Designing a minibinder against a PAS domain S-box protein

The target is a PAS domain S-box protein from Actinomycetes, and the sequence used may be one domain of it.

Target sequence: MTTSHATAIAELAEHLKPVLEESPDGVYLWLDEQNKVCNQRLAKMFGYDVDEWEAIDDFASTLIADESRAQYVWNYQNHVGRLQYPVTFRFRGKRKDGSTFAAETDMIPLTYRGHVVAYHFVRRVGE

Starting binder sequence: GDDDDVIEKVTERAFKRFFNSIKILVRRAIKEVKGEKDPEAARKLKKDAVRIIRALFELFVESVENANSESVEERLERFTAKFKRLIARLESQ

Modelled complex:
Amino acid sequence: MTTSHATAIAELAEHLKPVLEESPDGVYLWLDEQNKVCNQRLAKMFGYDVDEWEAIDDFASTLIADESRAQYVWNYQNHVGRLQYPVTFRFRGKRKDGSTFAAETDMIPLTYRGHVVAYHFVRRVGE
Amino acid sequence: GDDDDVIEKVTERAFKRFFNSIKILVRRAIKEVKGEKDPEAARKLKKDAVRIIRALFELFVESVENANSESVEERLERFTAKFKRLIARLESQ
Repeated sequence: MTTSHATAIAELAEHLKPVLEESPDGVYLWLDEQNKVCNQRLAKMFGYDVDEWEAIDDFASTLIADESRAQYVWNYQNHVGRLQYPVTFRFRGKRKDGSTFAAETDMIPLTYRGHVVAYHFVRRVGE
Repeated sequence: GDDDDVIEKVTERAFKRFFNSIKILVRRAIKEVKGEKDPEAARKLKKDAVRIIRALFELFVESVENANSESVEERLERFTAKFKRLIARLESQ
């Protein structure tokens, strides 16, 4: 009797809509490659429109620079998949045009209707 | 050791960021309730907002408990006190 991935992410995004609209950070929710949501600030930070960002099929290879990819995936698996408490860490993001930038993310696990969702606040940091 | 101090600070920052979601939801709910002219619609907006915000705070508490650090009890006391004040402001609308 598990709510579908699509239904779960849509409901959670609706509950968090004021945060998506009002946060000074880029904000995103990630359940899987096909079920993710972001605010406009997050998409613009990476050089995308929101619809483009939400349609990306290979998140880690597309949005995370090569040198940060293993760390990013390990943090997701360790903190979201296993330990289920948040972590803050720095990484290099990769923009649509191929350039990279320094950023910091708060990676927050949420368990919503039986699904583990990664809830993120992302900001650029000094270069 | 020293690495434990850095990890604790990093985790605390993430919890504060998570808690900011609750602050934003409360502030938006207060604004929406104050702006609603129909008293029955205002009461329903408030009731629904309180339910959703309390549910999110339960997820927050679970997240803090999962970290299972020496600071869990102090962290929960601090954030629970803040939450109680925020939710009371909304309920008083």

All structures and outcomes described here are computed predictions, not laboratory measurements.

1. Arg17 to His and Leu25 to Asp are made together in the binder's first helix. The variant greatly underperforms the starting design in silico, and no reliable bound structure emerges. Arg17 forms salt bridges with the target's Asp25 and Asp106, which the shorter, mostly neutral histidine is unlikely to maintain. The binder's Leu25 rests against the target's Leu16, Pro18 and Val19, a nonpolar patch poorly suited to a carboxylate. Either edit could be responsible. The starting design remains the parent sequence, the best so far and the basis for the next variant.

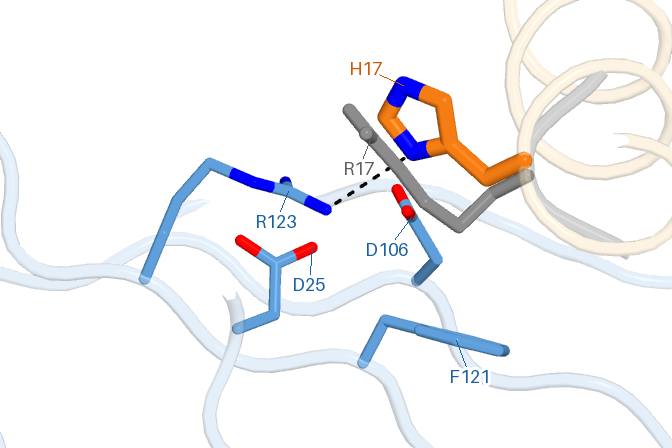
Arg17 to His near the target's Asp25, Asp106, Phe121 and Arg123, with the old side chain in gray, the new one in orange and target residues in blue. Here and below, any dashes link polar atoms that lie close in one sampled model; the text goes by what most predictions agree on, which may be fewer bonds.

2. Val10 to Arg and Lys31 to Arg, both in the binder's first helix, give a higher predicted affinity. Arg10 keeps valine's contacts with the target's strand residues Val87 and Thr88 and adds a hydrogen bond between its own backbone and that of Thr88. The binder's Ala14 also gains a backbone hydrogen bond to Thr88. Farther along, Arg31 forms a salt bridge with the target's Glu22, where lysine had no lasting contact. Either end of the helix could supply the gain, and both edits enter the parent sequence.

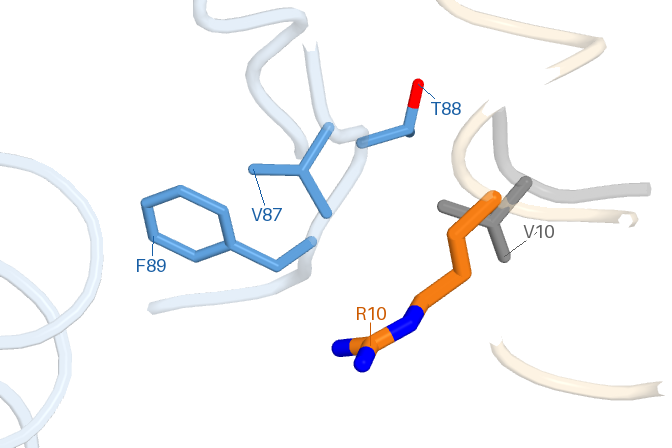
Val10 to Arg beside the target's Val87, Thr88 and Phe89.

3. Arg10 to Leu and Arg28 to Asp, in the same binder helix, are strongly disfavored by the calculation. Leu10 stays on the target's Thr88 but loses Val87 and the bond between the two backbones. Asp28 still touches the target's Pro18, but the salt bridges to Glu21 and Glu22 give way to a negative charge close to Glu22. A new salt bridge from the binder's Arg27 to Glu22 is not enough to compensate. Charge repulsion is a plausible cause, though its effect cannot be separated from that of Leu10. Both edits are dropped.

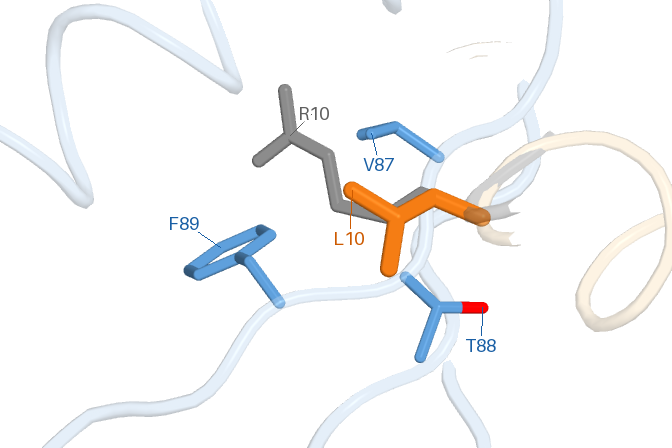
Arg10 to Leu beside the target's Val87, Thr88 and Phe89.

4. With binder edits Arg10 to Lys and Ile24 to Gly, predicted affinity is much lower, and the model finds no dependable placement on the target. Lysine keeps the charge at position 10 but lacks arginine's broad guanidinium group. Glycine removes the side chain that lies against the target's Pro18, Val19 and Glu22, and its flexibility may also destabilize the first helix. Without a bound structure these remain conjectures, and neither edit is kept.

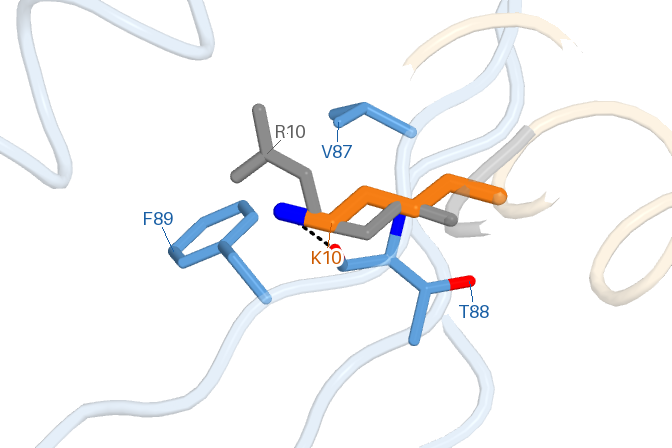
Arg10 to Lys with the target's Val87, Thr88 and Phe89.

5. Arg13 to Glu, alone in the binder's first helix, underperforms in silico. Arg13 lies against the target's Thr88 and pairs with Glu104, whereas glutamate loses the salt bridge and only grazes Thr88. Nearby, the binder's Arg10 loses its contact with Val87 and its bond between backbones at Thr88. The acidic partner appears to call for a positive charge here, and the parent sequence keeps Arg13.

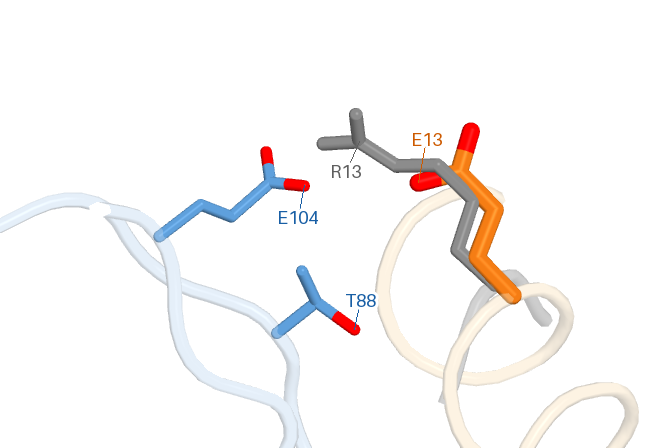
Arg13 to Glu near the target's Thr88 and Glu104.

6. Leu59 to Ala, in the binder's second helix, is favored by the calculation. Leucine only brushes the target's Leu110 and Thr111, while the smaller alanine settles against Leu110 and Tyr112, and its backbone hydrogen-bonds to that of Thr111. The binder's Leu56 gains contacts with the target's His15 and Leu16, and its Phe60 reaches Pro86, although its Phe18 leaves Leu110 and its Asn66 loses earlier contacts with Gln84. Removing bulk probably lets the helix sit closer to the target's strand. Ala59 joins the parent sequence.

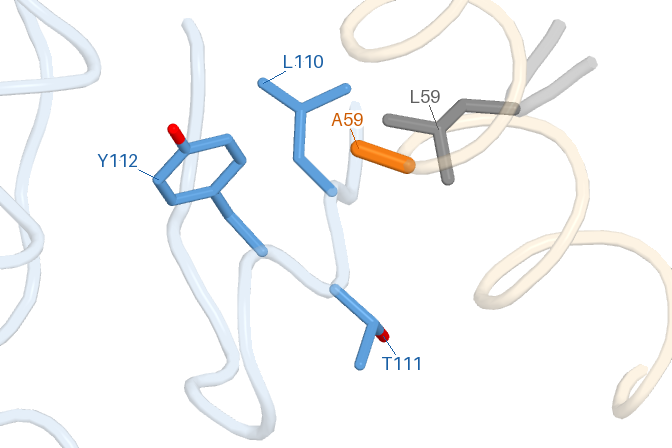
Leu59 to Ala beside the target's Leu110, Thr111 and Tyr112.

7. Arg13 to Lys and Ser69 to Gln leave the binder's predicted affinity about the same. Lys13 preserves both the contact with the target's Thr88 and the salt bridge with Glu104, which suggests that charge matters more here than the particular basic residue. Gln69, in a binder loop, reaches the target's Tyr85, where serine had no stable partner, but brings no evident benefit. The parent sequence is unchanged.

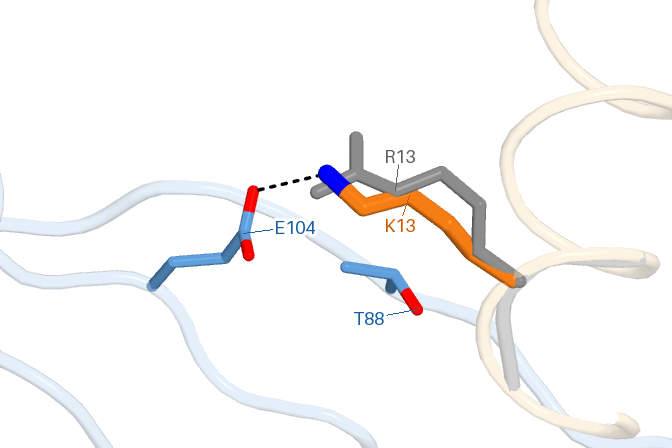
Arg13 to Lys near the target's Thr88 and Glu104.

8. Phe15 to Ile in the binder's first helix and Ser71 to Ile in its third perform on a par with the parent sequence in silico. Ile15 meets the target's Pro86 as phenylalanine does, so an aromatic ring seems unnecessary there. Position 71 makes no consistent target contact with either side chain. Elsewhere, the binder's Ser63 gains a contact with Gln84 and its Phe60 loses one with Leu110. Neither edit is adopted.

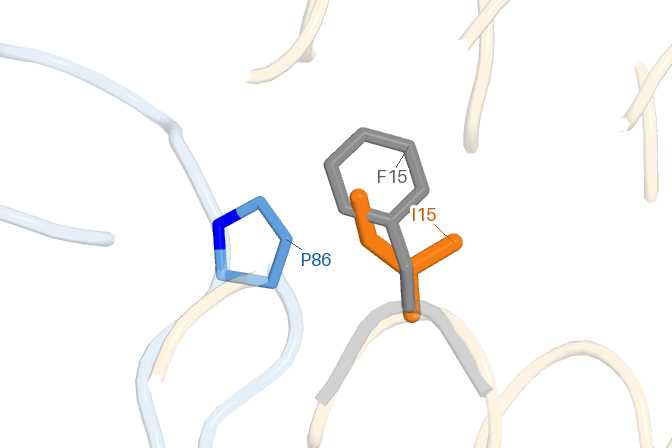
Phe15 to Ile beside the target's Pro86.

9. For Phe18 to Val in the binder's first helix and Ala59 to Val in its second, predicted affinity is far lower. Phe18 spans the target's Ile108 and Tyr119, but valine reaches only Ile108. Val59 retains Leu110 while losing Tyr112 and the backbone bond to Thr111, and the binder's Ala14 comes away from Val87 and Thr88. Extra bulk at 59 may again hold the helix off the strand, as leucine seemed to, but the loss of the ring at 18 could matter as much. The variant is set aside.

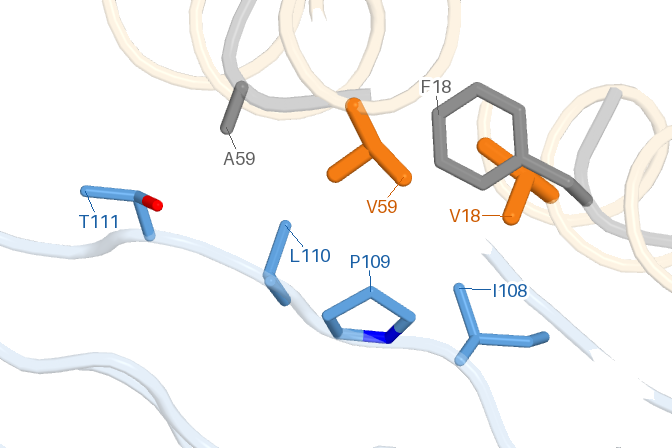
Ala59 to Val and Phe18 to Val near the target's Ile108, Pro109, Leu110 and Thr111, with the old binder laid onto the new pose.

10. Arg13 to Lys, now paired with Leu56 to Ala in the binder's second helix, is neither favored nor disfavored by the calculation. Lysine again holds the target's Thr88 and Glu104. Ala56 gives up leucine's contact with the target's His15 and only skims Leu16, so that nonpolar contact seems to add little in this setting. The parent sequence stands.

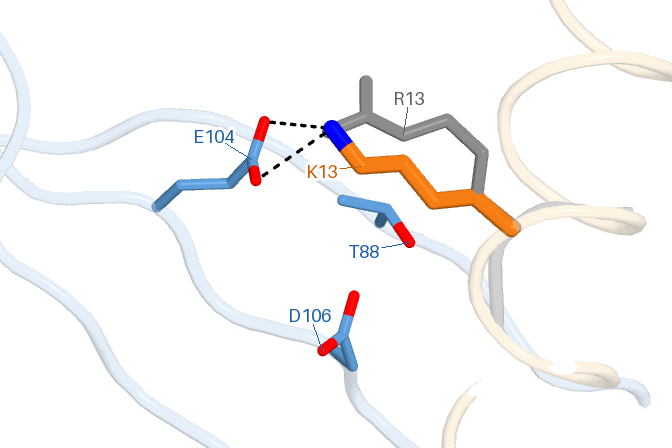
Arg13 to Lys with the target's Thr88, Glu104 and Asp106.

11. Ile24 to Asp, in the binder's first helix, makes no appreciable difference to predicted affinity. Aspartate loses isoleucine's contacts with the target's Pro18, Val19 and Glu22. The binder also loses the contact from Leu25 to Leu16 and the salt bridges from Arg28 to Glu21 and from Arg31 to Glu22. The contacts do not explain this tolerance. It does suggest that losing the isoleucine side chain is not enough to account for variant 4. The edit is not carried forward.

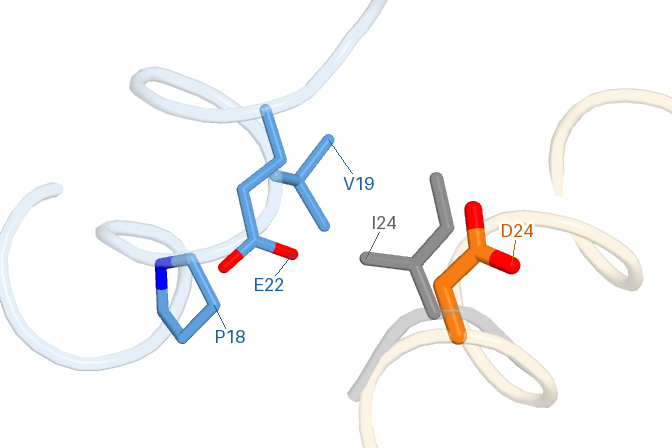
Ile24 to Asp near the target's Pro18, Val19 and Glu22.

12. Phe60 to Ala, in the binder's second helix, is disfavored by the calculation. The phenyl ring covers a nonpolar surface formed by the target's Pro86, Ile108 and Leu110, whereas alanine makes only glancing contact with Pro109 and Leu110. The binder's Leu56 also leaves His15 and Leu16, and new contacts along the first helix do not make up the deficit. Unlike its neighbor at 59, this position seems to need bulk, and Phe60 stays.

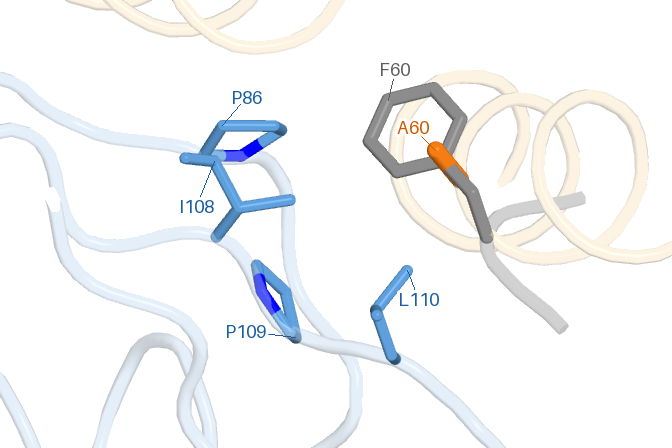
Phe60 to Ala beside the target's Pro86, Ile108, Pro109 and Leu110.

13. Ala14 to Glu, in the binder's first helix, underperforms by a wide margin in silico. Alanine fits against the target's Pro86 and Val87, with a backbone hydrogen bond to Thr88. In the variant the binder docks differently, and Glu14 has only a faint contact with the target's Thr111. The original site probably has no room for a long, charged side chain. The edit is discarded.

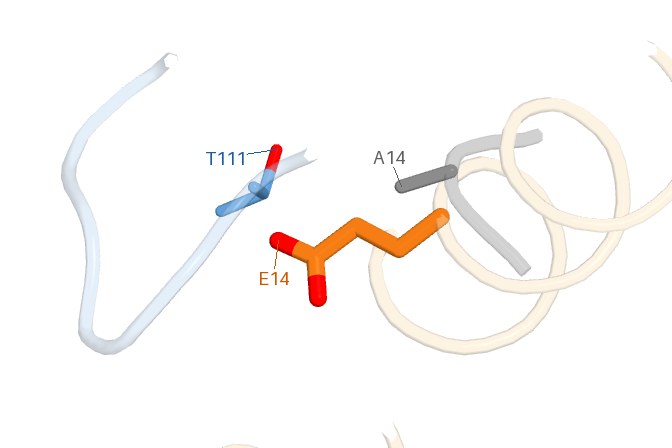
Ala14 to Glu with the target's Thr111, the old binder laid onto the new pose.

14. Ile7 to Leu, near the start of the binder's first helix, leaves predicted affinity essentially level. Isoleucine has no persistent target contact, and leucine only grazes the target's His79, Tyr85 and Val87. A conservative exchange at the rim of the interface apparently matters little, and the parent sequence retains Ile7.

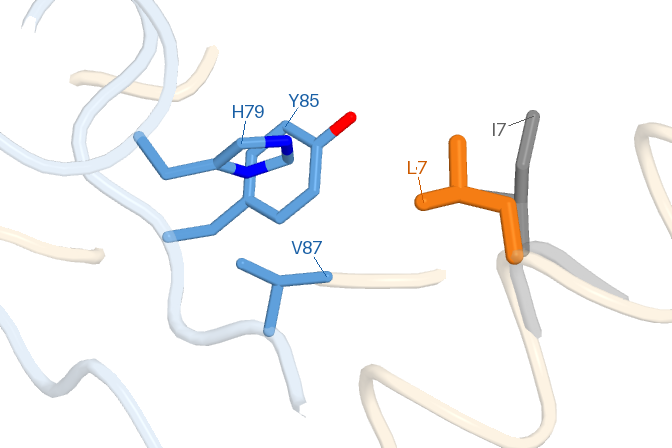
Ile7 to Leu near the target's His79, Tyr85 and Val87.

15. Ala14 to Lys in the binder's first helix and Glu62 to Leu in its second are heavily disfavored by the calculation, which yields no trustworthy complex. Lysine puts a long side chain where alanine nestles against the target's Pro86 and Val87, while leucine replaces a polar residue that touches Thr111. Taken with variant 13, this points to crowding at position 14 whatever the charge, although Leu62 may contribute. Both edits are dropped.

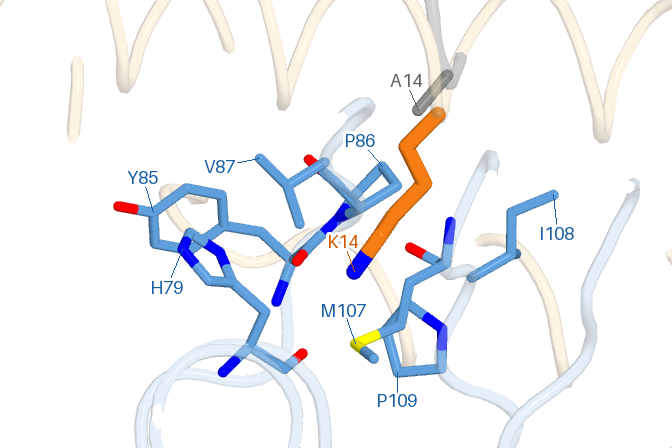
Ala14 to Lys near the target's Tyr85, Pro86, Val87 and Ile108, with the variant laid onto the earlier design's pose.

16. Phe15 to Met in the binder's first helix and Val64 to Ala in its second roughly match the parent sequence in silico. Methionine keeps the contact with the target's Pro86, another sign that various nonpolar side chains serve at 15. Val64 only brushes the target's Gln84 and Pro86, and alanine only Gln84, so there is little to lose. Small gains and losses elsewhere appear to balance, and the variant is not retained.

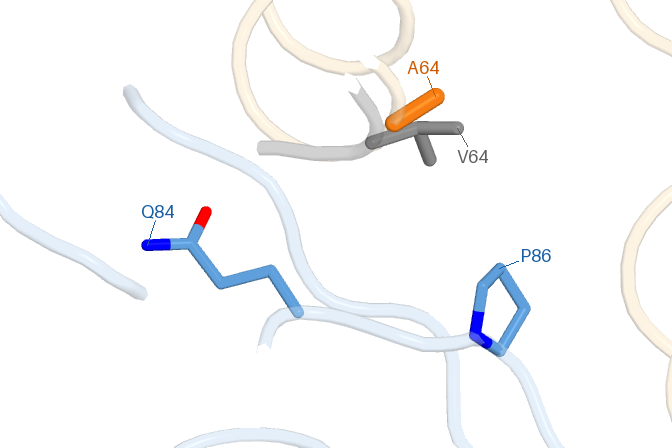
Val64 to Ala near the target's Gln84 and Pro86.

17. Ile52 to Leu and Leu56 to Tyr, both in the binder's second helix, lower the predicted affinity. Leu52 keeps the contact with the target's His15. Tyr56 stays on Leu16, leaves His15, and extends to touch and hydrogen-bond with the target's Tyr119. Meanwhile, the binder's Ser21 loses its own bond to Tyr119, its Leu25 leaves Leu16, and its Ala59 leaves Tyr112. Since alanine was tolerated at 56, tyrosine may be crowding its neighbors, though an effect of Leu52 is not excluded. Neither edit is kept.

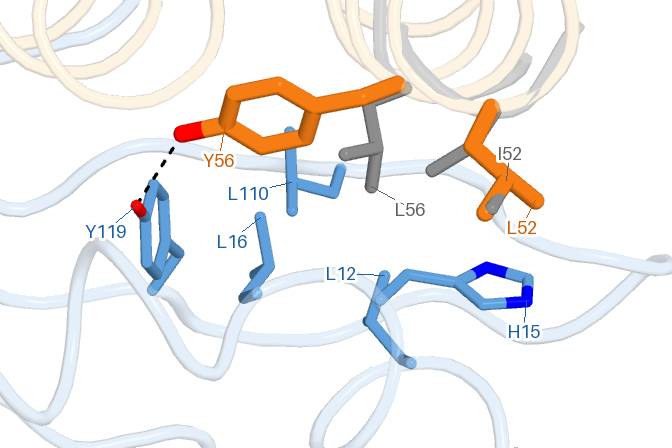
Leu56 to Tyr and Ile52 to Leu among the target's Leu12, His15, Leu16, Leu110 and Tyr119.

18. Binder edits Arg10 to Ile and Phe60 to Ala together greatly underperform in silico. Ile10 still lies against the target's Val87 and Thr88 but makes none of arginine's hydrogen bonds to Thr88. Ala60 again gives up Pro86 and Ile108, and the binder's Leu56 and Ala59 lose contacts too. Because Phe60 to Ala alone caused a smaller drop, the edit at 10 probably adds to the damage, plausibly through the missing hydrogen bonds. The parent sequence is retained.

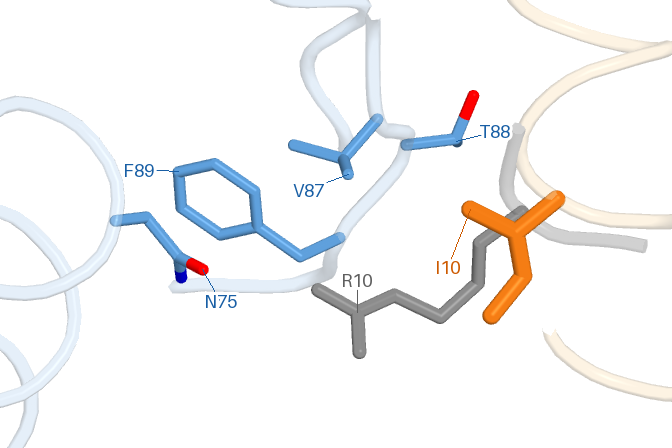
Arg10 to Ile near the target's Asn75, Val87, Thr88 and Phe89.

The best design overall is variant 6, which carries Val10 to Arg, Lys31 to Arg and Leu59 to Ala. Its predicted affinity is far higher than that of the starting design, and its interface is modelled with confidence.

Final binder sequence: GDDDDVIEKRTERAFKRFFNSIKILVRRAIREVKGEKDPEAARKLKKDAVRIIRALFEAFVESVENANSESVEERLERFTAKFKRLIARLESQ

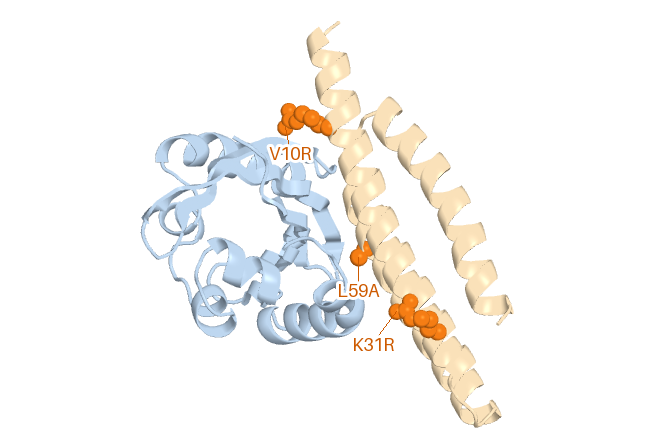
The whole final complex, with the target in pale blue, the binder in pale orange and the side chains that differ from the start as orange spheres.

For this target, the predictions favor a binder with two helices lying close against the strands. Alanine suits binder position 14, beside the target's Pro86 and Val87, and position 59, beside Leu110 to Tyr112, where it appears to allow backbone hydrogen bonding. Position 60 does better with a large nonpolar side chain covering Pro86, Ile108 and Leu110. Phe18 and Leu25 also meet nonpolar target surface and seem worth keeping, although each was changed only alongside another edit.

The target's acidic residues favor basic partners, most clearly arginine or lysine at binder position 13 for Glu104. The evidence from paired edits also supports Arg17 facing Asp25 and Asp106, Arg28 facing Glu21 and Glu22, and Arg10 bonding with Thr88. Arg31 pairs with Glu22, though that salt bridge can be lost at little predicted cost. Binder positions 7, 15, 24, 64, 69 and 71 tolerate some change. The calculations argue against long side chains at 14, added bulk at 59, a cavity at 60 and negative charge at 13, and less certainly against aspartate at 25 or 28, glycine at 24 and tyrosine at 56.